# Shaping a minibinder against a bacterial SIS domain protein

The target was a bacterial SIS domain-containing protein, shown here as a sequence that may cover only one domain: MTDYLGDVEGLLRELQVGQILTLVERLAEGYRHDQQIFAFGNGGSAATATHFMEDLAKCIDYGPSRRRFRAISLCANVPLITAWANDTAYDNIFAEQLRNLVRAGDVVIGISGSGNSPNVVNAIRLANELGAHTVGLTGFDGGALRSVAREAIVVPCHNMQQVEDVHLVICHLVFCVLRDRDPEAA

The starting design was a 64-residue minibinder: GDDDDDDDEEAEALEELFRLIVPRDDDDDDDEEYDEMEDEFIEIARENGGLTLREILEAARRRR

Predicted complex (target, then binder):
């Protein structure tokens, strides 16, 4: 017998504050320097990544003369995804998109419940090589992503749905802080 | 006001995080208990970023 809601509540209470703040600060610095922010993942994590980028890009408004977050999901251009998968390998679908776009100083967020999704790990590895600030949202034992990303949040749980629940809550917490605390406010 | 803004930014981010996770009672008067807990949360989190939400909230309650 399982207590799904209790398990999720426990995972949320065990989040490390420093890891949440680090993600807030990375994104705030990205905004202050007009850097791009990329997110990606597979399945439910593709939905989470895309949702988080929409929240940053559209739902934060610091005023009419202010720039917006340059937040981009790599999960949205289906023709580009299928072309890279068909012509090379599914493992390359996010890395090849970054190759066109990413610059040193950009923020790159890979989301993988297992931490071992090859297309996520490959993209984070490339982003590191290109001088981006990389962040992993993982679950389970963190997988390869825990070590490859410069910063990582590991939800220590082997229930994929609960890992995904907690990832979305993290994204929403970070979004709410940035929305309500302007990184350039005096 | 030059580089001091970094410390203020962290404290303000922590303030927003606290308000998201600890709801304020909707009483008419000042909630000094809430404000003291918020201040302790911020102080503890800045000193101990590796602590979990549960650990910091429990510590902030005890310091009252």
């Amino acid at each position: 017998m399982t207590d799904y809601l209790g398990d999720v509540e426990g995972l949320l209470r065990e989040l490390q504050v420093g890891q949440i703040l680090t993600l807030v600060e990375r994104l705030a610095e990205g905004y202050r320097h007009d850097q791009q922010i990329f997110a990606f993942g597979n399945g439910g994590s593709a939905a989470t990544a895309t949702h988080f980028m929409e929240d940053l890009a559209k739902c934060i408004d610091y005023g009419p003369s202010r720039r917006r977050f340059r937040a981009i999901s790599l999960c949205a251009n289906v023709p580009l995804i299928t072309a890279w998968a068909n012509d090379t390998a599914y493992d390359n679908i996010f890395a090849e998109q970054l190759r066109n776009l990413v610059r040193a100083g950009d923020v790159v967020i890979g989301i993988s419940g297992s931490g071992n999704s090859p297309n996520v790990v490959n993209a984070i590895r490339l982003a590191n090589e290109l001088g981006a600030h990389t962040v992993g949202l993982t679950g389970f034992d963190g997988g390869a992503l825990r070590s490859v990303a410069r910063e990582a949040i590991v939800v220590p749980c082997h229930n994929m749905q609960q890992v995904e629940d907690v990832h979305l809550v993290i994204c929403h917490l970070v979004f709410c802080v940035l929305r309500d605390r302007d990184p350039e406010a005096a | 006001g030059d580089d001091d803004d970094d410390d203020d930014e962290e404290a303000e981010a922590l303030e927003e995080l606290f308000r998201l996770i600890v709801p304020r009672d909707d009483d008419d008067d000042d909630d000094e208990e809430y404000d003291e807990m918020e201040d302790e949360f911020i102080e503890i989190a800045r000193e101990n970023g590796g602590l979990t939400l549960r650990e910091i909230l429990e510590a902030a309650r005890r310091r009252r």

Every structure and every effect on binding described here came from computational prediction, not from experiment.

The binder sat on the target in two ways. Along its helix 1, L14, E16 and L20 rested against target L21, V177 and C176, while E9 and E12 formed salt bridges with target R32 and R181. Farther along, a loop and the start of helix 3 followed target residues 13 to 18, with backbone hydrogen bonds from binder G49, L51, L53 and R54. Binder L53 and I56 also covered target V17.

Each variant was compared with the baseline, the best design up to that point. All mutations are in the binder.

## The loop, helix 3 and the face of helix 1

L51T+L53Y ranked far worse. Loop residue L51 had bonded to the backbone of target V17, and L53, in helix 3, had bonded to target R13 and L15 while lying against R13 and V17. The variant could not be placed reliably. Tyrosine may have been too bulky, or threonine may have unsettled the loop.

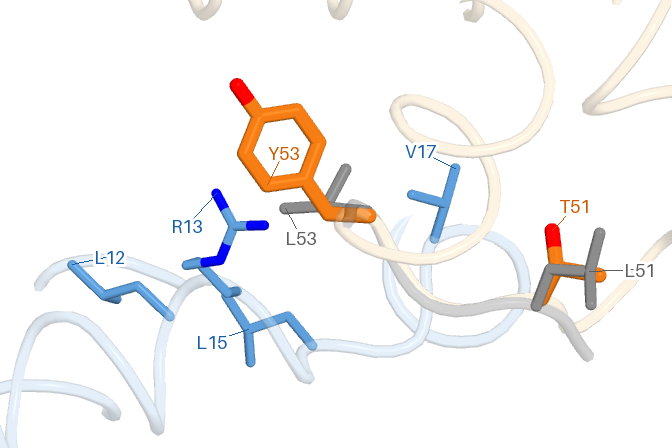
L53Y and L51T near target L12, R13, L15 and V17, with old side chains in gray, new ones in orange and target residues in blue. Only one of the repeated predictions is pictured each time, with dashes for its possible hydrogen bonds; the text counts only contacts that most of the models share.

E10Q+T52S left the ranking about where it was. In helix 1, E10 had only grazed target L21 and E25, whereas neutral glutamine leaned on L21 and hydrogen-bonded to E25. In the loop, serine kept threonine's contact with target E14 and added a hydrogen bond. These polar gains brought no clear benefit and were not kept.

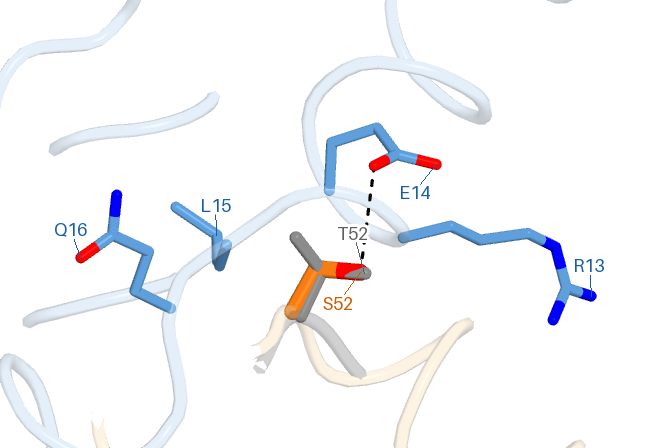
T52S beside target R13, E14, L15 and Q16.

L17F+I56D ranked far below the baseline. L17, in helix 1, had lightly brushed target V17, L173 and V177, and I56, in helix 3, had rested on V17. No dependable binding arrangement emerged. Putting a charged aspartate against a nonpolar valine was a plausible cause, though the phenylalanine arrived with it.

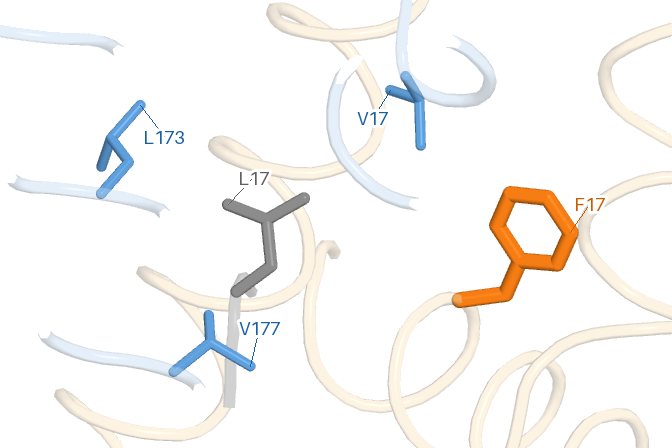
L17F near target V17, L173 and V177, with the variant laid onto the earlier design's pose.

## Helix 1 and the loop at position 49

With E9M+L14Q the design ranked worse, and its placement became uncertain. Both positions lie in helix 1. Methionine could not reproduce the salt bridge from E9 to target R32, and glutamine was a polar substitute for the leucine against target L21. Either loss may have outweighed relieving the repulsion between E9 and target E25.

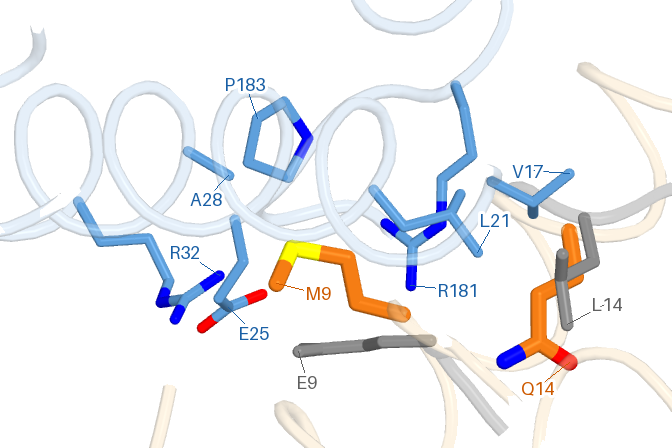
E9M and L14Q with target V17, L21, E25, A28, R32, R181 and P183.

E16H+L17Y also ranked worse. E16 had lain against target V177, close to the like-charged D180. Histidine instead touched D180 and R181 and hydrogen-bonded to the D180 backbone. Tyrosine at 17 spread across target V17, I20, L21, L173 and V177. These richer contacts did not explain the decline, although burying a hydroxyl among nonpolar residues can be costly.

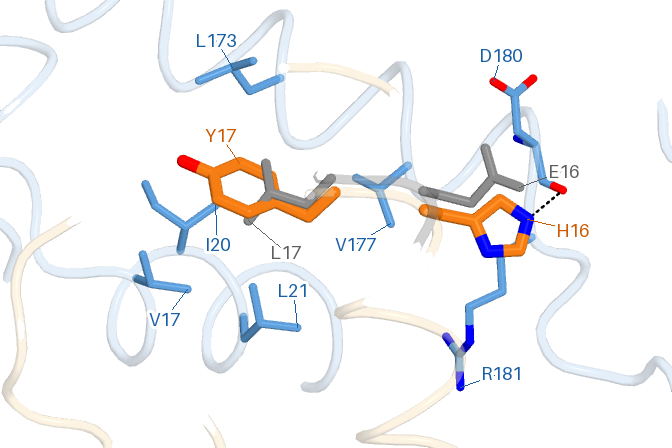
L17Y and E16H among target V17, I20, L21, L173, V177, D180 and R181.

L17Q+G49A ranked far worse and left the binder's position unresolved. Glutamine brought a polar amide to the nonpolar patch that L17 had skimmed. Alanine added a side chain at G49, whose backbone had bonded to target G18, and may have altered the loop. The two effects could not be separated.

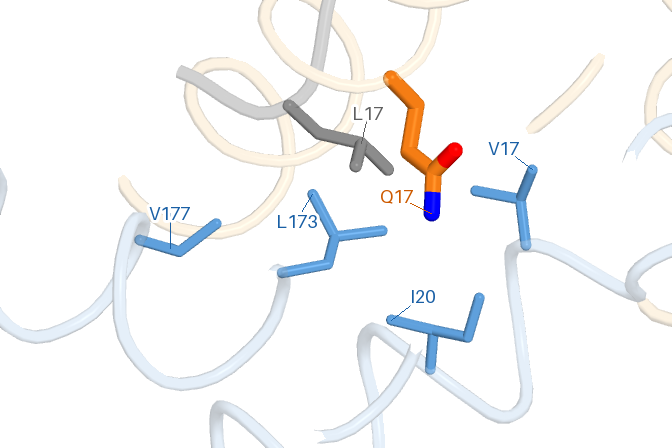
L17Q facing target V17, I20, L173 and V177.

A13Y+G49P ranked far better and became the baseline. In helix 1, the small A13 had scarcely reached target L21, V24 and V177. Tyrosine lay against all of them, along with E25, A28 and R181. This surface has a nonpolar floor and a charged rim, which would suit a ring with a polar tip.

Proline kept the backbone bond to target G18 and may have stiffened the loop, while F41, in binder helix 2, came to rest on target V17. Filling the space at position 13 was the most visible explanation, but neither mutation was tested alone.

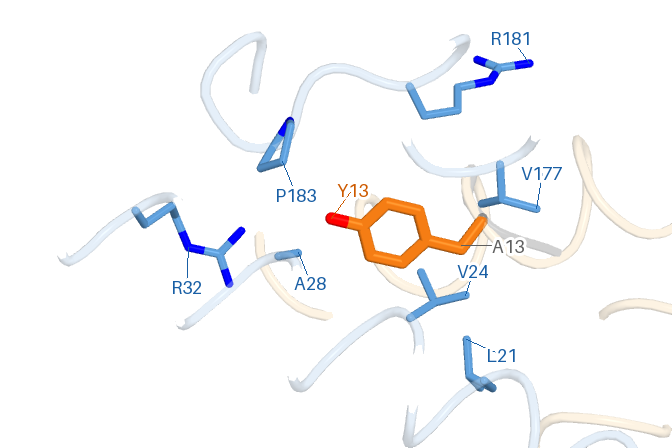
A13Y among target L21, V24, A28, R32, V177, R181 and P183.

On this new baseline, L14Y+L20Y ranked worse. Tyrosine at 14 kept the contact with target L21 and extended to V17. At 20, farther along helix 1, leucine had touched target L173 and C176; tyrosine gave up L173 and hydrogen-bonded to R179 and D180. Meanwhile, binder P49 lost its bond to target G18, and E10 lost contact with L21. The larger rings may have shifted the binder at the expense of existing contacts.

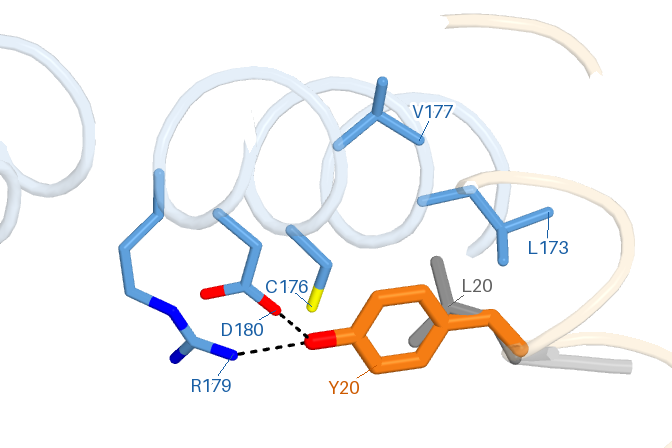
L20Y beside target L173, C176, V177, R179 and D180.

## The start of helix 3 and the flanks of helix 1

E12A+L53I ranked better, and both mutations joined Y13 and P49 in the baseline. By then E12, in helix 1, was only skimming target R181, so little was sacrificed when helix-friendly alanine settled against that arginine. Isoleucine at 53 preserved the backbone bonds to target R13 and L15 and the contacts with R13 and V17. Elsewhere, binder L17 engaged target I20 and L173, and T52 reached L15. This suggested a snugger overall fit, attributable only to the pair.

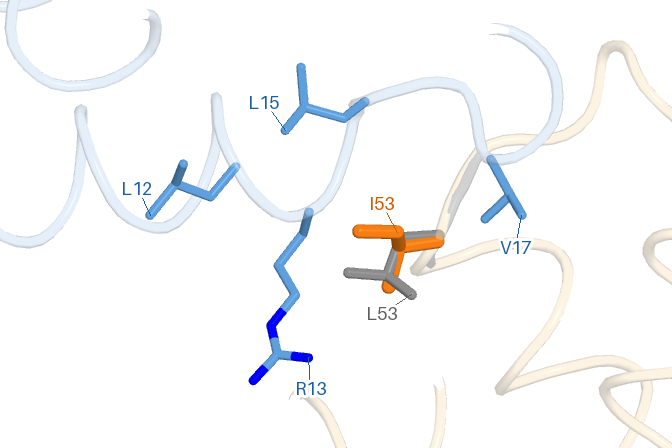
L53I against target L12, R13, L15 and V17.

L17F+G50L made no real difference to the ranking and was set aside. Phenylalanine retained leucine's contacts with target I20 and L173 and added V17 and V177. Loop position 50 remained at the fringe of target Q16. Since phenylalanine was tolerated here, I56D looked the likelier cause of the earlier L17F+I56D decline, although the baseline had since changed.

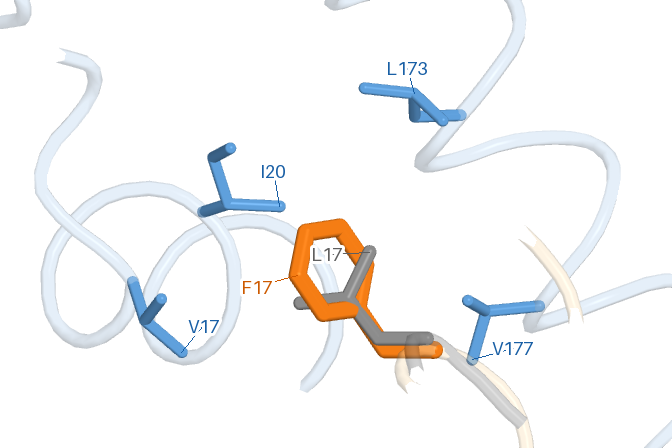
L17F among target V17, I20, L173 and V177.

The ranking was far worse for L51F+I53E. Phenylalanine at 51 maintained the backbone bond to target V17. Glutamate at 53 formed a salt bridge with target R13 and kept the bond to L15, but lost the backbone bond to R13 and isoleucine's close fit against R13 and V17. The charge pair was apparently poor compensation, though L51F may have contributed.

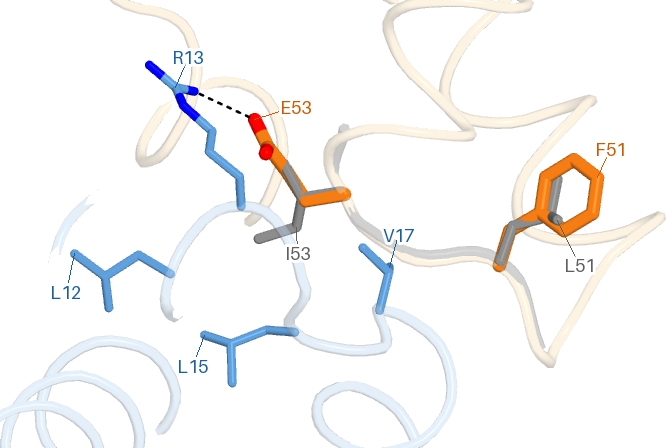
I53E and L51F near target L12, R13, L15 and V17.

E15R+L20H, both in helix 1, ranked level with the baseline and was not adopted. E15 had been marginally in touch with target R181, and arginine found no lasting partner. Histidine at 20 stayed against target C176, trading the L173 contact for a hydrogen bond to D180. Position 20 seemed to border both nonpolar and polar surface and to accept either chemistry.

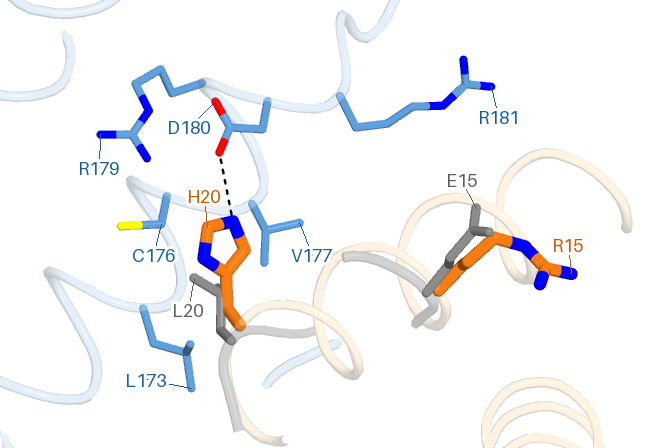
L20H and E15R near target L173, C176, V177, R179, D180 and R181.

D7F+L20I likewise ranked about the same, leaving the baseline in place. D7, in the loop before helix 1, had no regular partner, while phenylalanine reached target A186 at the chain's end. Isoleucine at 20 kept target C176 and exchanged L173 for V177, and binder A12 slipped off target R181. Contacts were rearranged without evident gain.

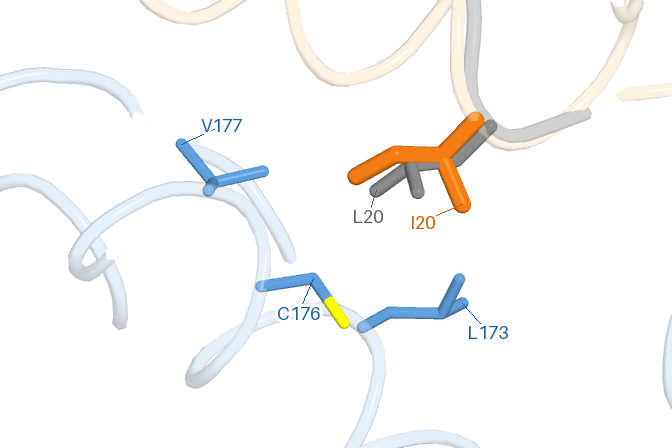
L20I beside target L173, C176 and V177.

## The nonpolar surface around target V17 and L21

I21E+I56T ranked far worse. Position 21, in helix 1, stayed peripheral, grazing target L173 instead of R13. The smaller, more polar threonine at 56 largely let go of target V17. Binder F41 also left V17, L17 left target I20, and I53 lost its backbone bond to R13. Weaker cover over V17 may have loosened the region, though glutamate at 21 could also have disturbed the binder's fold.

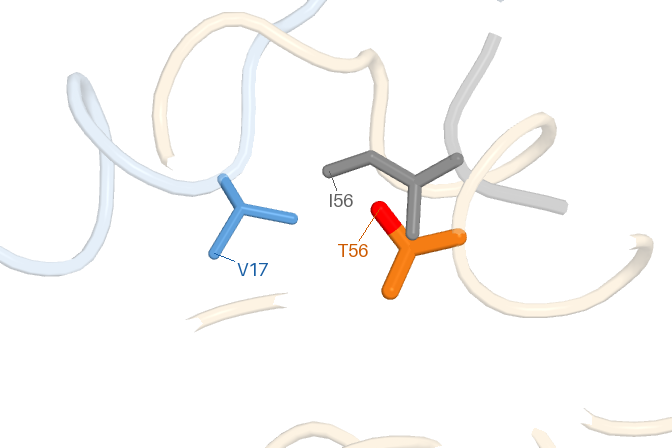
I56T next to target V17.

L17K+F41A ranked far worse too, with no trustworthy model of the complex. Lysine put a charge where leucine had met target I20 and L173, and alanine removed the helix 2 ring that had covered target V17. Both changes presumably deprived the nonpolar surface of suitable partners.

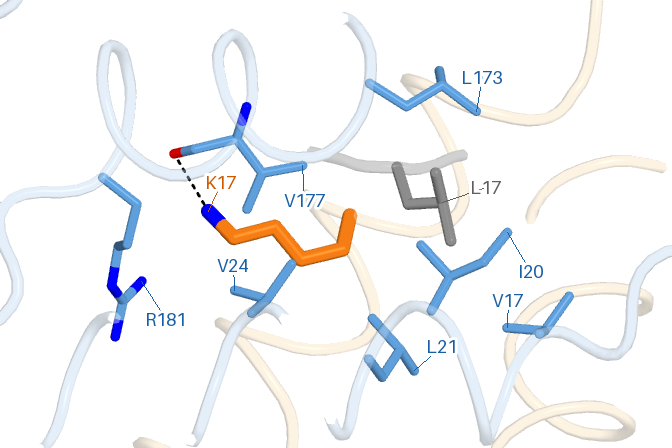
L17K with target V17, I20, L21, V24, L173, V177 and R181.

For T52Y+L57E, the result was a far worse ranking and an uncertain placement. Loop residue T52 had fitted against target E14 and L15, while L57, in helix 3, had hardly met R13. Threonine and serine can both cap the start of a helix, a role that tyrosine fills poorly. Glutamate at 57 might equally have weakened the binder's own core.

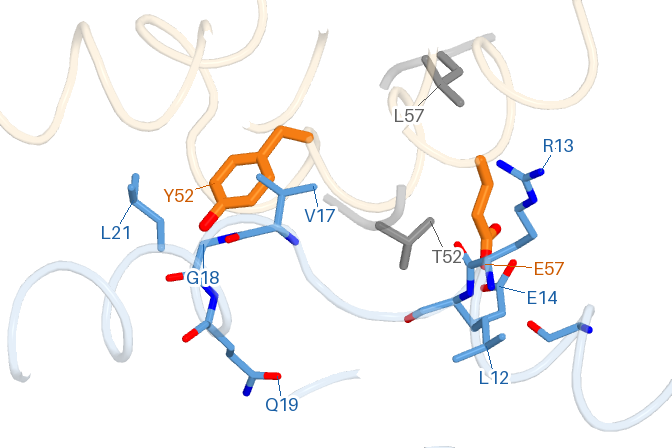
T52Y and L57E near target G10, L12, R13, E14, V17, G18, Q19 and L21, with the variant laid onto the earlier design's pose.

Y13Q+I21H ranked far worse, and the prediction did not settle on a convincing complex. Glutamine removed the ring that had spanned target L21, V24, E25, A28, V177 and R181, whereas I21 had made only glancing contact with R13. This supported an anchoring role for Y13, without excluding an effect from histidine at 21.

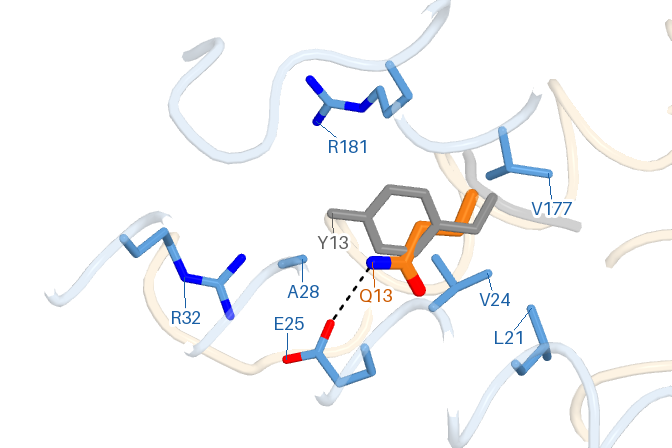
Y13Q among target L21, V24, E25, A28, R32, V177 and R181.

## The interface as a whole

The best design carried E12A+A13Y+G49P+L53I. It ranked far better than the start, and its interface was predicted with confidence.

Its sequence was: GDDDDDDDEEAAYLEELFRLIVPRDDDDDDDEEYDEMEDEFIEIARENPGLTIREILEAARRRR

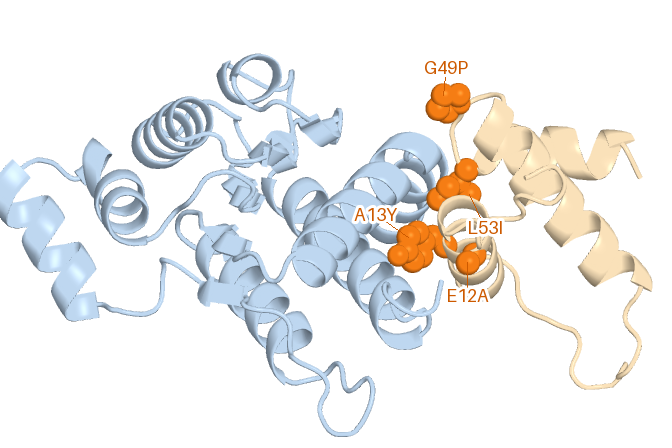
The whole final complex, with the target in pale blue, the binder in pale orange and the side chains that differ from the start as orange spheres.

The predictions favored a binder that covered the target's nonpolar surface while keeping backbone hydrogen bonds along target residues 13 to 18. Because mutations came in pairs, individual preferences remain inferences. On binder helix 1, the favored arrangement had tyrosine at 13 between target L21, V24, A28 and V177, leucine at 14 against L21, and leucine or phenylalanine at 17 against I20 and L173. Alanine sufficed at 12, and E9 retained its salt bridge to target R32. Position 20 accepted leucine, isoleucine or histidine.

Around target V17, the predictions favored nonpolar cover from binder F41, I53 and I56. The adjoining loop did best with proline at 49, leucine at 51 and a small hydroxyl-bearing residue at 52. They disfavored variants with polar or charged residues at 17, 53 or 56, glutamine at 13 or 14, or tyrosine at 14, 20, 52 or 53. Extra hydrogen bonds and salt bridges at the rim were no reliable route to stronger predicted binding, especially when backbone bonds or nonpolar contacts were lost along the way.